Student: The target is the Topo IIA-type catalytic domain of type 2 DNA topoisomerase 6 subunit A from Natronomonas pharaonis.

Target sequence: TEDEIARERLIELASDFYDQFAEGEVPTMEIPTRTKSNIVFDEDKDVWVYGDRTSTRSANSVRGAQKLLKAIYTIEFLADQLEQGRSSTLRELYYLSESWDEERAQFNDQDESNQLVEDLEIVSKVTREDFHMRPEESGA

Starting nanobody, numbered sequentially along the chain: QLQLVESGGGLVQAGGSMRLSCAASGTELLYFAGWHRQAPGKQRELVAKIVLRRTHYDDSVKGRFTISRDNTKNTVYLQMNSLKVEDTAVYYCAAFSDDEPFKFYWGQGTQVTVSS

A model of the two together, with the target as the first chain:
């Protein structure tokens, strides 16, 4: 099912982190470079997507380590959400992070949590809907 | 600083069973955890790991070893059954924790010796 595929992609990502840690390496994520020169046309989906060039996000600095920690907490949340059959909005994820035991893992604002979910969509090659992220409702 | 303390190792006859435990000091959460082993003259190798509640085993131990975790005790276990002389090694616990410093932590190791 799509839920199983999404959960498997999160497990693959976390397994890669484990292996990098175990080898004494600083864990990294490869994110497509978000530049005009790295945009290519995907003929199967009839849309423009990021190409093969990537930028590396790593835990070799204080800021990079904190971003990786936030990613780990978010991956755990999404995997649990999929397993439980629950859903959430990006706004709900942001507020939930305020309850995480480790303050360094909490998002500073919603733009940060939104960006992390976008990064995870790209790296895992599944959509936020596949992670059970519901769209925000319009409101006053 | 997080410390991982392995226990349960020792001498066991081939065909026997043994359970290793790895306790984390304090209340830190263990997100990714695993067991590795190093036989004399060999590189340390993965035995089993738990990542997002999914277990993963080296082919040499599948069906014989079981990794598990007790979050209330902050402890990771390795149940080893049908032990072979080839399983003789120092077994190391490893875990990712959000403790300071932010890194992957290793225990000091526990010796497992399987005699024929």
């Amino acid at each position: 099912t799509e839920d199983e595929i999404a959960r498997e992609r999160l497990i693959e990502l976390a397994s890669d982190f484990y292996d990098q840690f175990a080898e004494g390496e600083v864990p990294t994520m490869e994110i497509p470079t978000r530049t005009k020169s790295n945009i290519v046309f995907d003929e199967d989906k009839d849309v423009w997507v990021y190409g093969d060039r990537t930028s590396t996000r790593s835990a070799n600095s204080v800021r990079g380590a904190q971003k990786l920690l936030k990613a780990i907490y978010t991956i755990e949340f999404l995997a649990d959400q999929l397993e439980q059959g629950r859903s959430s909005t990006l706004r709900e994820l942001y507020y939930l992070s305020e309850s995480w035991d480790e303050e360094r893992a909490q998002f500073n604002d919603q733009d940060e949590s939104n960006q992390l979910v976008e990064d995870l969509e790209i790296v895992s090659k599944v959509t936020r809907e596949d992670f059970h992220m519901r769209p925000e409702e319009s409101g006053a | 600083q997080l410390q991982l303390v392995e226990s349960g190792g020792g001498l066991v006859q081939a065909g026997g069973s043994m359970r290793l435990s790895c306790a984390a000091s304090g209340t830190e959460l263990l997100y990714f955890a695993g067991w590795h082993r190093q036989a004399p003259g060999k590189q340390r190798e993965l035995v089993a790991k738990i990542v997002l509640r999914r277990t993963h085993y080296d082919d040499s131990v599948k069906g014989r070893f079981t990794i598990s975790r007790d979050n209330t005790k902050n402890t990771v276990y390795l149940q080893m059954n049908s032990l072979k002389v080839e399983d003789t090694a120092v077994y190391y616990c490893a875990a990712f924790s959000d403790d300071e410093p932010f890194k992957f932590y290793w225990g000091q190791g526990t010796q497992v010796t399987v005699s024929s």

Tutor: All the structures and binding effects here come from computation, not from measurement.

Student: Would ordering A33L, K49V and V51M give me a better binder than I have now?

Tutor: No, it is predicted to be worse, so the starting design remains the incumbent, our best so far. Binder Lys49 hydrogen-bonds to target Ser15, lies against Tyr18 and forms a salt bridge with Asp19. Valine keeps only the Tyr18 contact. Binder Met51 trades target Ser15 and Tyr18 for Ile11, while position 33 stays peripheral. Losing lysine's polar contacts is a plausible cause.

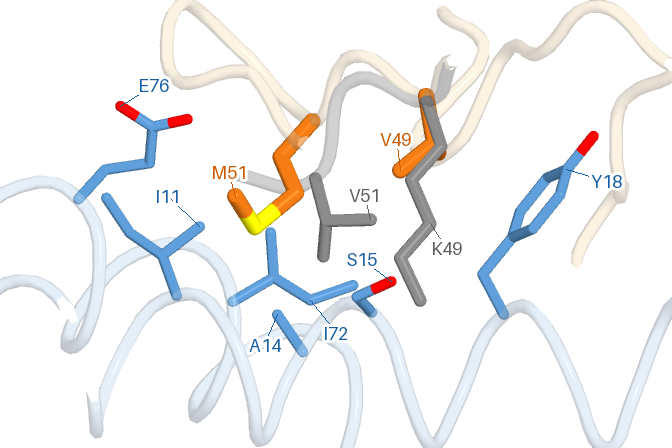
V51M and K49V near target Ile11, Ala14, Ser15 and Tyr18, with old side chains gray, new ones orange and target residues blue. Dashes in these pictures mark polar contacts in a single prediction; only those that persist from model to model count as bonds in the text.

Student: Consider K49N, V51H and L52W. Do they raise, lower, or preserve binding?

Tutor: They lower predicted binding sharply. The mutant has no reliable modelled placement, so its contacts are unknown. In the incumbent, binder Leu52 nestles among target Ile11, Ala14, Ile75 and Glu76. Tryptophan may be too bulky there, and asparagine cannot replace the charge of binder Lys49.

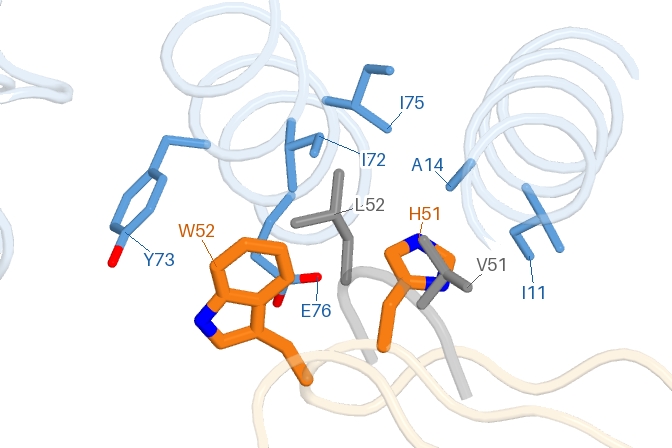
L52W and V51H, overlaid near target Ile11, Ala14, Ile75 and Glu76.

Student: Hypothetically, would K49T, R53D and F104L make this binder worse or better?

Tutor: Far worse, by prediction, and again no pose can be trusted. Binder Arg53 pairs with target Asp80 and Glu83 in the incumbent, so aspartate could turn attraction into repulsion. The binder also gives up Lys49 and the Phe104 ring, which rests on target Tyr18, Phe21 and Ala22. These effects cannot be separated.

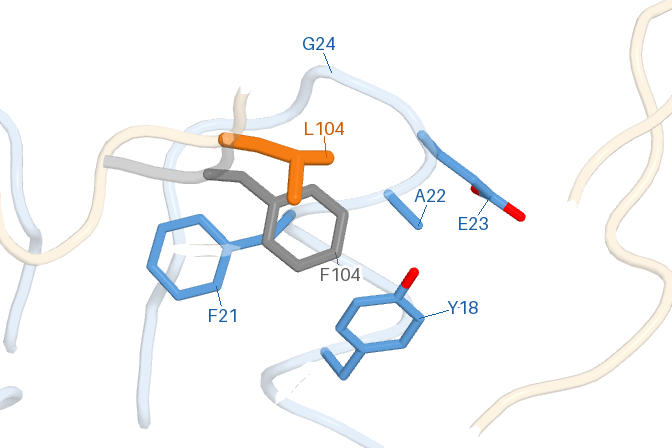
F104L beside target Tyr18, Phe21 and Ala22.

Student: Would K49W, D98Y and F102M give me a better binder?

Tutor: No, probably a worse one in the predictions, so the incumbent stays. Binder Trp49 covers target Ala14, Ser15 and Tyr18 but cannot form the salt bridge. Binder Tyr98 loses aspartate's hydrogen bonds to target Tyr73 and Arg104, and binder Met102 exchanges target Leu69 for Ser61. The whole binder shifts, and the new packing may not repay the lost polar contacts.

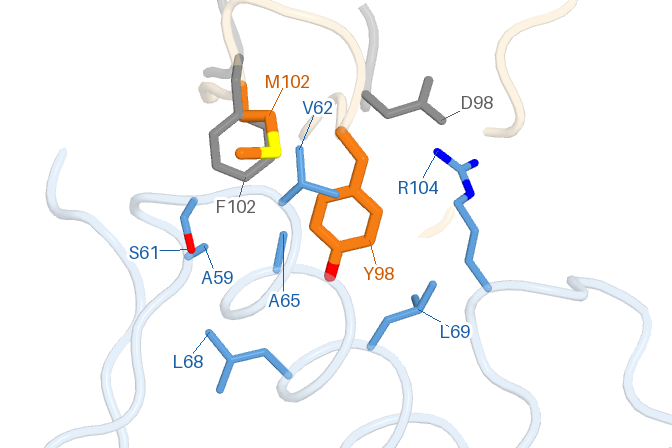
D98Y and F102M, overlaid near target Ser61, Ala65, Leu69 and Arg104.

Student: Consider V51I, H56F and F96L. Is binding raised, lowered, or preserved?

Tutor: Predicted binding rises, and this mutant becomes the incumbent. Binder His56 has no stable partner, whereas Phe56 lies against target Ile11 and Ser15. Binder Ile51 and Leu96 touch less than their predecessors, keeping target Ala14 and Phe21 respectively. Covering the hydrophobic Ile11 with a nonpolar ring is an attractive explanation, though the three substitutions arrive together.

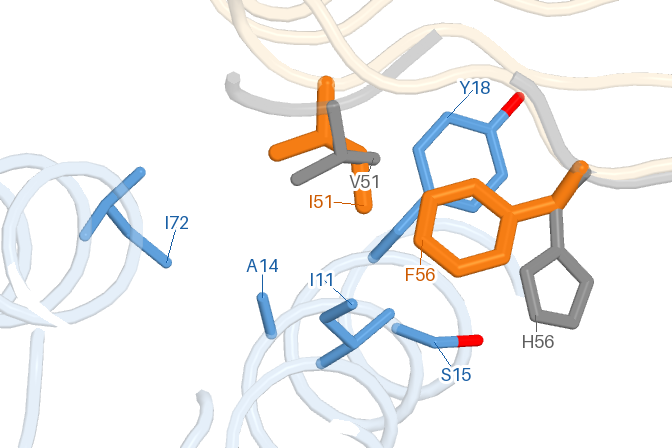
V51I and H56F, overlaid near target Ile11, Ala14 and Ser15.

Student: Would I51V, L96F and F102L make it worse or better?

Tutor: Neither, as modelled, so the incumbent stands. Binder Val51 regains target Ser15 and Tyr18, and binder Phe96 adds target Leu69 and Ile72. Leucine at binder position 102 meets target Ala65 and Leu69, just as phenylalanine does. Undoing two of the previous substitutions at no clear cost points toward Phe56 as the useful one, although F102L could be compensating.

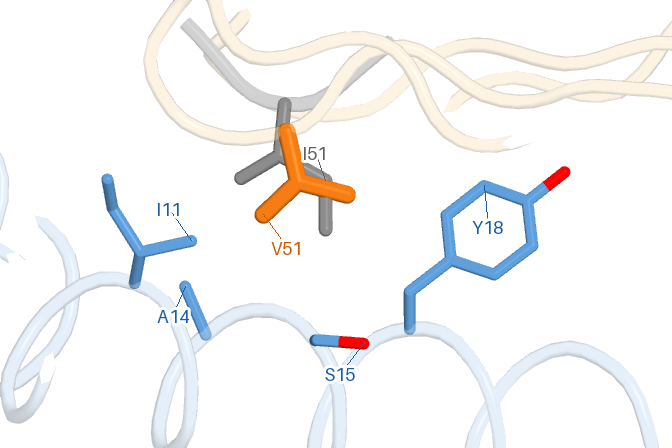
I51V, overlaid near target Ala14, Ser15 and Tyr18.

Student: Would ordering F32G, A33M and R54E improve on the incumbent?

Tutor: No, expect a slightly worse binder. Binder Phe32 sits among target Phe17, Tyr18, Phe21 and Ile72, a hydrophobic patch that glycine has no side chain to fill. Binder Met33 only grazes the target. Binder Glu54 gives up arginine's salt bridges to target Glu76 and Glu83 but pairs with Arg7, previously a like-charged neighbour. The pose moves, and that new pairing may soften the loss of the ring.

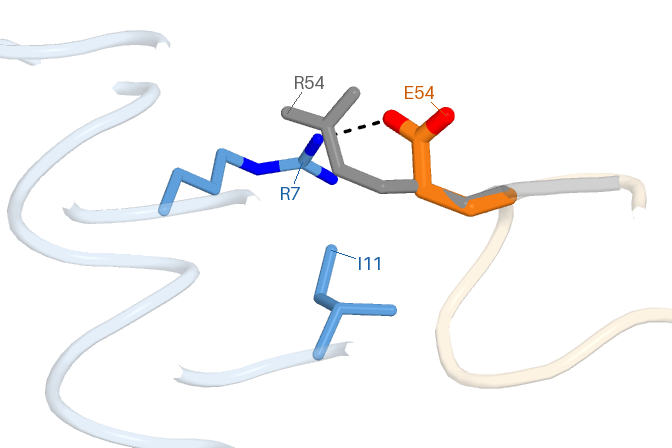
R54E, overlaid beside target Arg7 and Ile11.

Student: Take F32G and A33M with P101G instead. Does that raise, lower, or preserve binding?

Tutor: It lowers computed binding. The binder again loses the packing of Phe32, while its position 101 only skims the target as either proline or glycine. The missing ring is the likely common cause in these two mutants. Glycine at 101 might also make the binder's CDR3 loop floppier and costlier to hold in place.

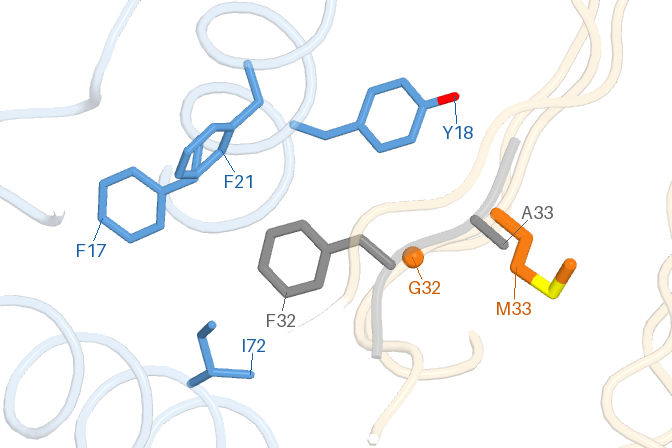
F32G and A33M near target Phe17, Tyr18, Phe21 and Ile72.

Student: Hypothetically, would L52R, P101Y and F104M make binding worse or better?

Tutor: Neither, according to the prediction, and none is kept. Binder Arg52 retains target Tyr73 and trades Ile72 and Glu76 for a salt bridge to Asp101. Binder Tyr101 reaches target Asn60 and Ser61, so gains and losses may cancel. Binder Met104 keeps target Tyr18, Phe21 and Ala22, suggesting that this contact does not require a ring.

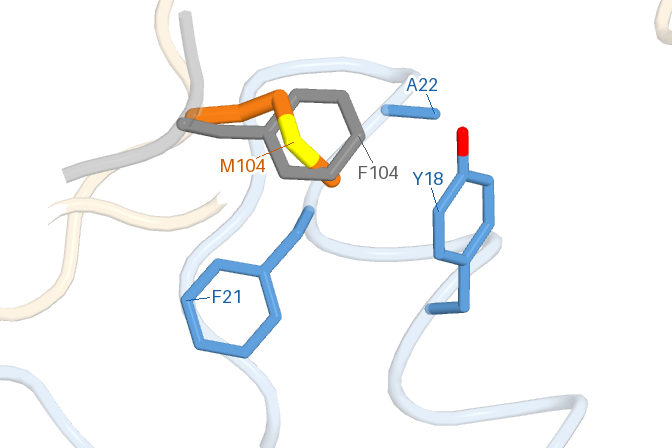
F104M against target Tyr18, Phe21 and Ala22.

Student: Would L29S, A33N and K49T give me a better binder than I have now?

Tutor: No, the prediction is a worse one. Binder positions 29 and 33 make little or no contact before or after. Binder Thr49 still hydrogen-bonds to target Ser15 and touches Tyr18, but the bridge to Asp19 is gone. Every mutant lacking Lys49 so far appears to suffer, which suggests that its reach and charge matter, though it never changes alone.

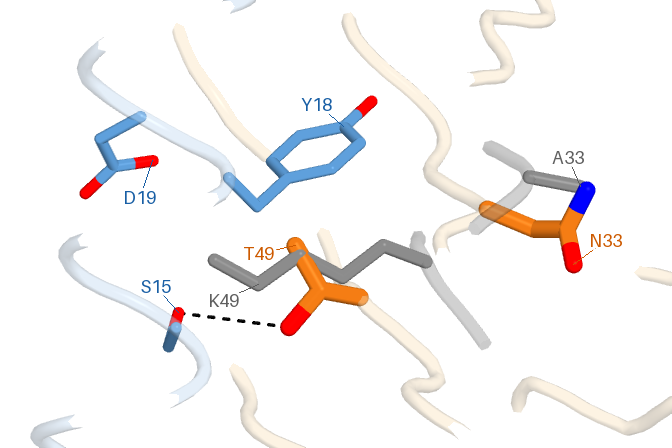
K49T and A33N near target Ser15, Tyr18 and Asp19.

Student: Consider Y31F, F102L and F104I. Do they raise, lower, or preserve binding?

Tutor: They raise predicted binding slightly, giving a new incumbent. Binder Tyr31 hydrogen-bonds to target Glu102 and Arg104. Without the hydroxyl, the ring settles against target Ala14, Ile72, Ile75 and Glu76, a largely nonpolar setting that may suit it. Binder Leu102 leaves target Ala65, keeps Leu69 and adds Phe21 and Leu68, while binder Ile104 retains phenylalanine's partners. Either repacking could explain the small gain.

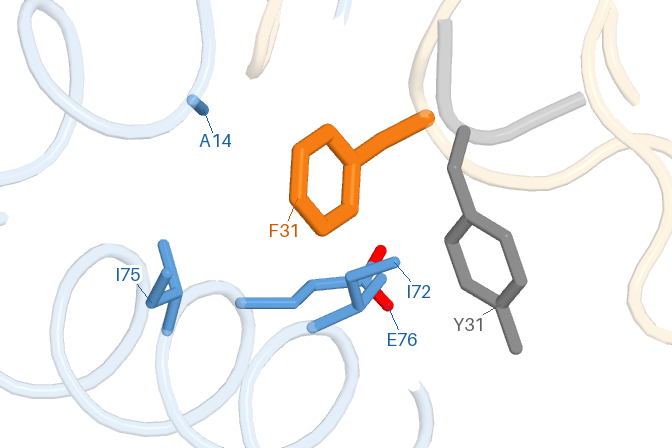
Y31F, overlaid near target Ala14, Ile72, Ile75 and Glu76.

Student: Would F31L, F32Y and D98W make this binder worse or better?

Tutor: Neither better nor worse in the model, so nothing carries forward. Binder Leu31 covers a smaller patch, target Ile72 and Tyr73, and binder Tyr32 keeps most of phenylalanine's contacts. Binder Trp98 replaces aspartate's hydrogen bonds with packing against target Ala65, Gln66, Leu69 and Arg104, and removes a negative charge near target Glu102. Those exchanges may roughly balance.

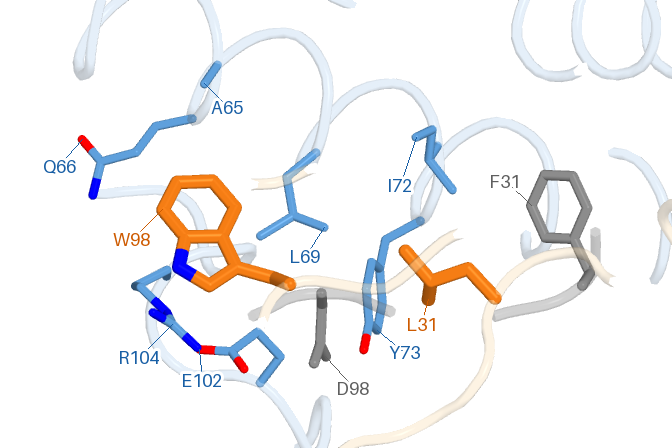
D98W and F31L near target Ala65, Leu69, Ile72, Tyr73 and Arg104.

Student: Would ordering A33M, R53G and I104F get me a better binder?

Tutor: No, an equivalent one is expected, and the incumbent stays. Binder Gly53 loses the salt bridge to target Glu83 but also removes a positive charge near Arg7, perhaps an even trade. Binder Phe104 touches the same residues as isoleucine, and Met33 remains marginal. Together with the R53D mutant, this hints that losing the charge is easier to tolerate than reversing it, though that mutant also lacks Lys49.

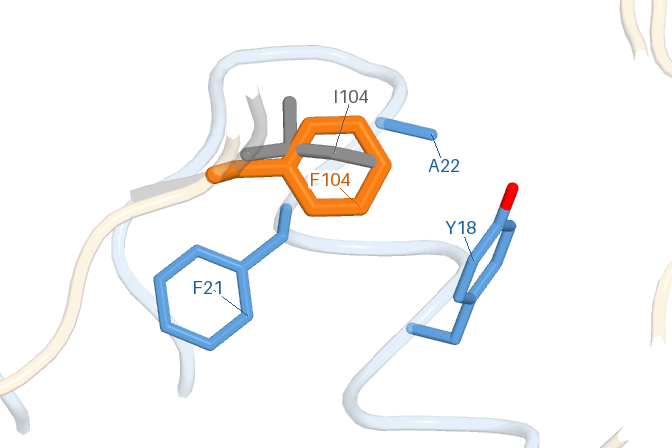
I104F against target Tyr18, Phe21 and Ala22.

Student: Consider E28S, A33M and E100G. Is binding raised, lowered, or preserved?

Tutor: Computed binding is preserved, leaving the incumbent in place. Binder Ser28 removes a like charge near target Asp101 without making a lasting contact, and binder Met33 again just brushes target Tyr18. Binder Glu100 leans on target Arg104, whereas glycine hydrogen-bonds to it through the backbone. Neither glutamate seems essential.

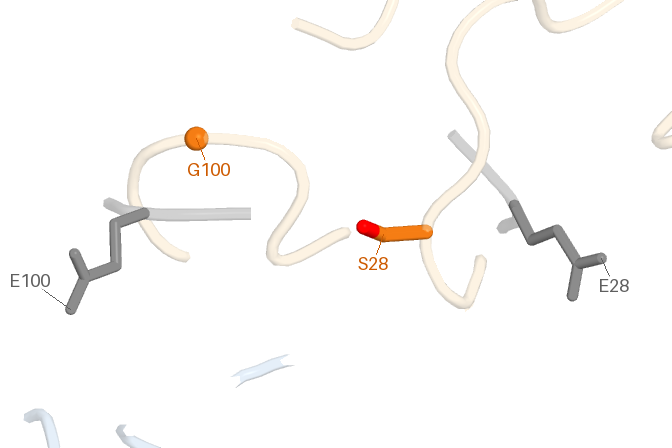
E100G and E28S, overlaid with no target residue near enough to draw.

Student: Hypothetically, would A33M, I51V and L96F make binding worse or better?

Tutor: Neither, the prediction says, so these are left behind. Binder Val51 keeps target Ala14 and Ser15 but loses Tyr18. Binder Phe96 adds target Ile72 to its Phe21 contact, and binder Met33 stays at the margin. Positions 51 and 96 again appear to accept either hydrophobic pair.

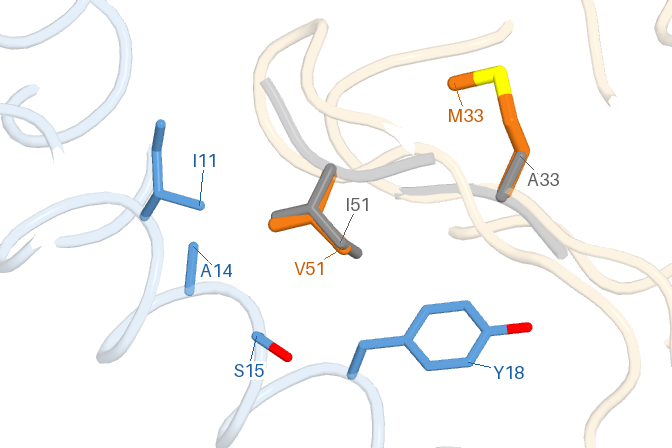
I51V and A33M, overlaid near target Ala14, Ser15 and Tyr18.

Student: Would L29R, A33M and I104V give me a better binder?

Tutor: Yes, a better one by prediction, and it becomes the incumbent. Binder Leu29 has no consistent partner, but arginine lies against target Tyr73 and forms a salt bridge with Glu76. Binder Val104 keeps isoleucine's contacts, and Met33, already seen in three neutral mutants, hardly meets the target. Arg29 is therefore the likeliest contributor, although no mutant isolates it.

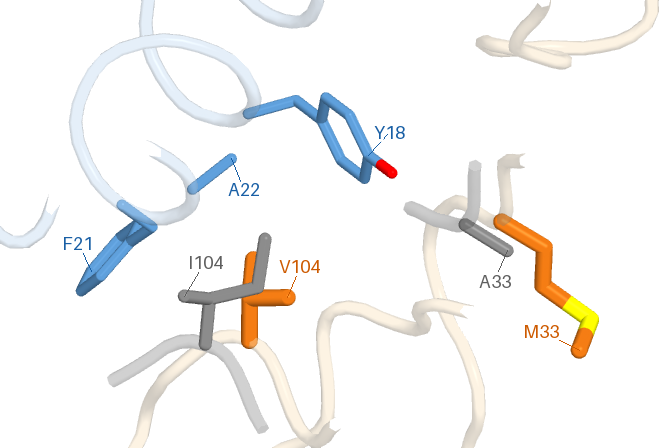
I104V and A33M near target Tyr18, Phe21 and Ala22.

Student: Consider E28G, R54K and D98L. Do they raise, lower, or preserve binding?

Tutor: They preserve modelled binding, so the incumbent holds. Binder position 28 has no steady partner either way. Binder Lys54 keeps arginine's salt bridge to target Glu8 and its contact with Ile11. Binder Leu98 still touches target Leu69 and loses the hydrogen bonds to Tyr73 and Arg104, but relief from repulsion by target Glu102 may compensate.

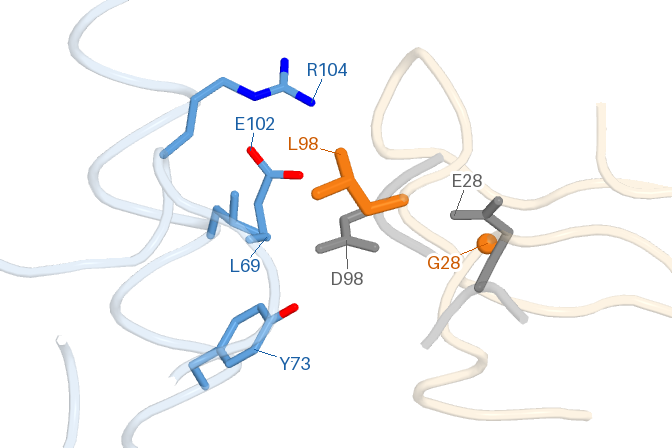
D98L and E28G, with target Leu69, Tyr73, Glu102 and Arg104.

Student: Which design comes out best overall?

Tutor: The incumbent, carrying L29R, Y31F, A33M, V51I, H56F, F96L, F102L and F104V relative to the start. It is predicted to bind far better than the starting design, with moderate confidence in the modelled interface.

Its sequence is: QLQLVESGGGLVQAGGSMRLSCAASGTERLFFMGWHRQAPGKQRELVAKIILRRTFYDDSVKGRFTISRDNTKNTVYLQMNSLKVEDTAVYYCAALSDDEPLKVYWGQGTQVTVSS

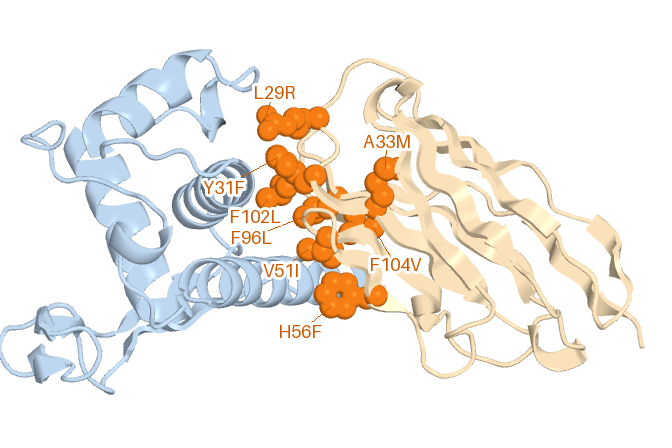
The final complex, with the target pale blue, the binder pale orange and side chains that differ from the start as orange spheres.

Student: What does this target want from a binder?

Tutor: The predictions favor hydrophobic cover for its helices, supported by matched charges. On the binder, that means an aromatic ring at 32 against target Tyr18 and Ile72, Phe31 against target Leu69 and Ile72, and Phe56 on target Ile11. Binder Leu52 fits between the helices bearing target Ile11 and Ile75. Binder positions 51, 96, 102 and 104 accept nonpolar side chains of varied size.

Among charges, they favor binder Lys49 reaching target Asp19 and, probably, binder Arg29 reaching target Glu76. Arginine or lysine at binder position 54 pairs with target Glu8, while binder positions 28, 98 and 100 look more forgiving.

Because the substitutions come in groups, each preference is an inference. The predictions argue most consistently against replacing Lys49 or cutting Phe32 down to glycine, and more tentatively against tryptophan at 52 or a negative charge at 53.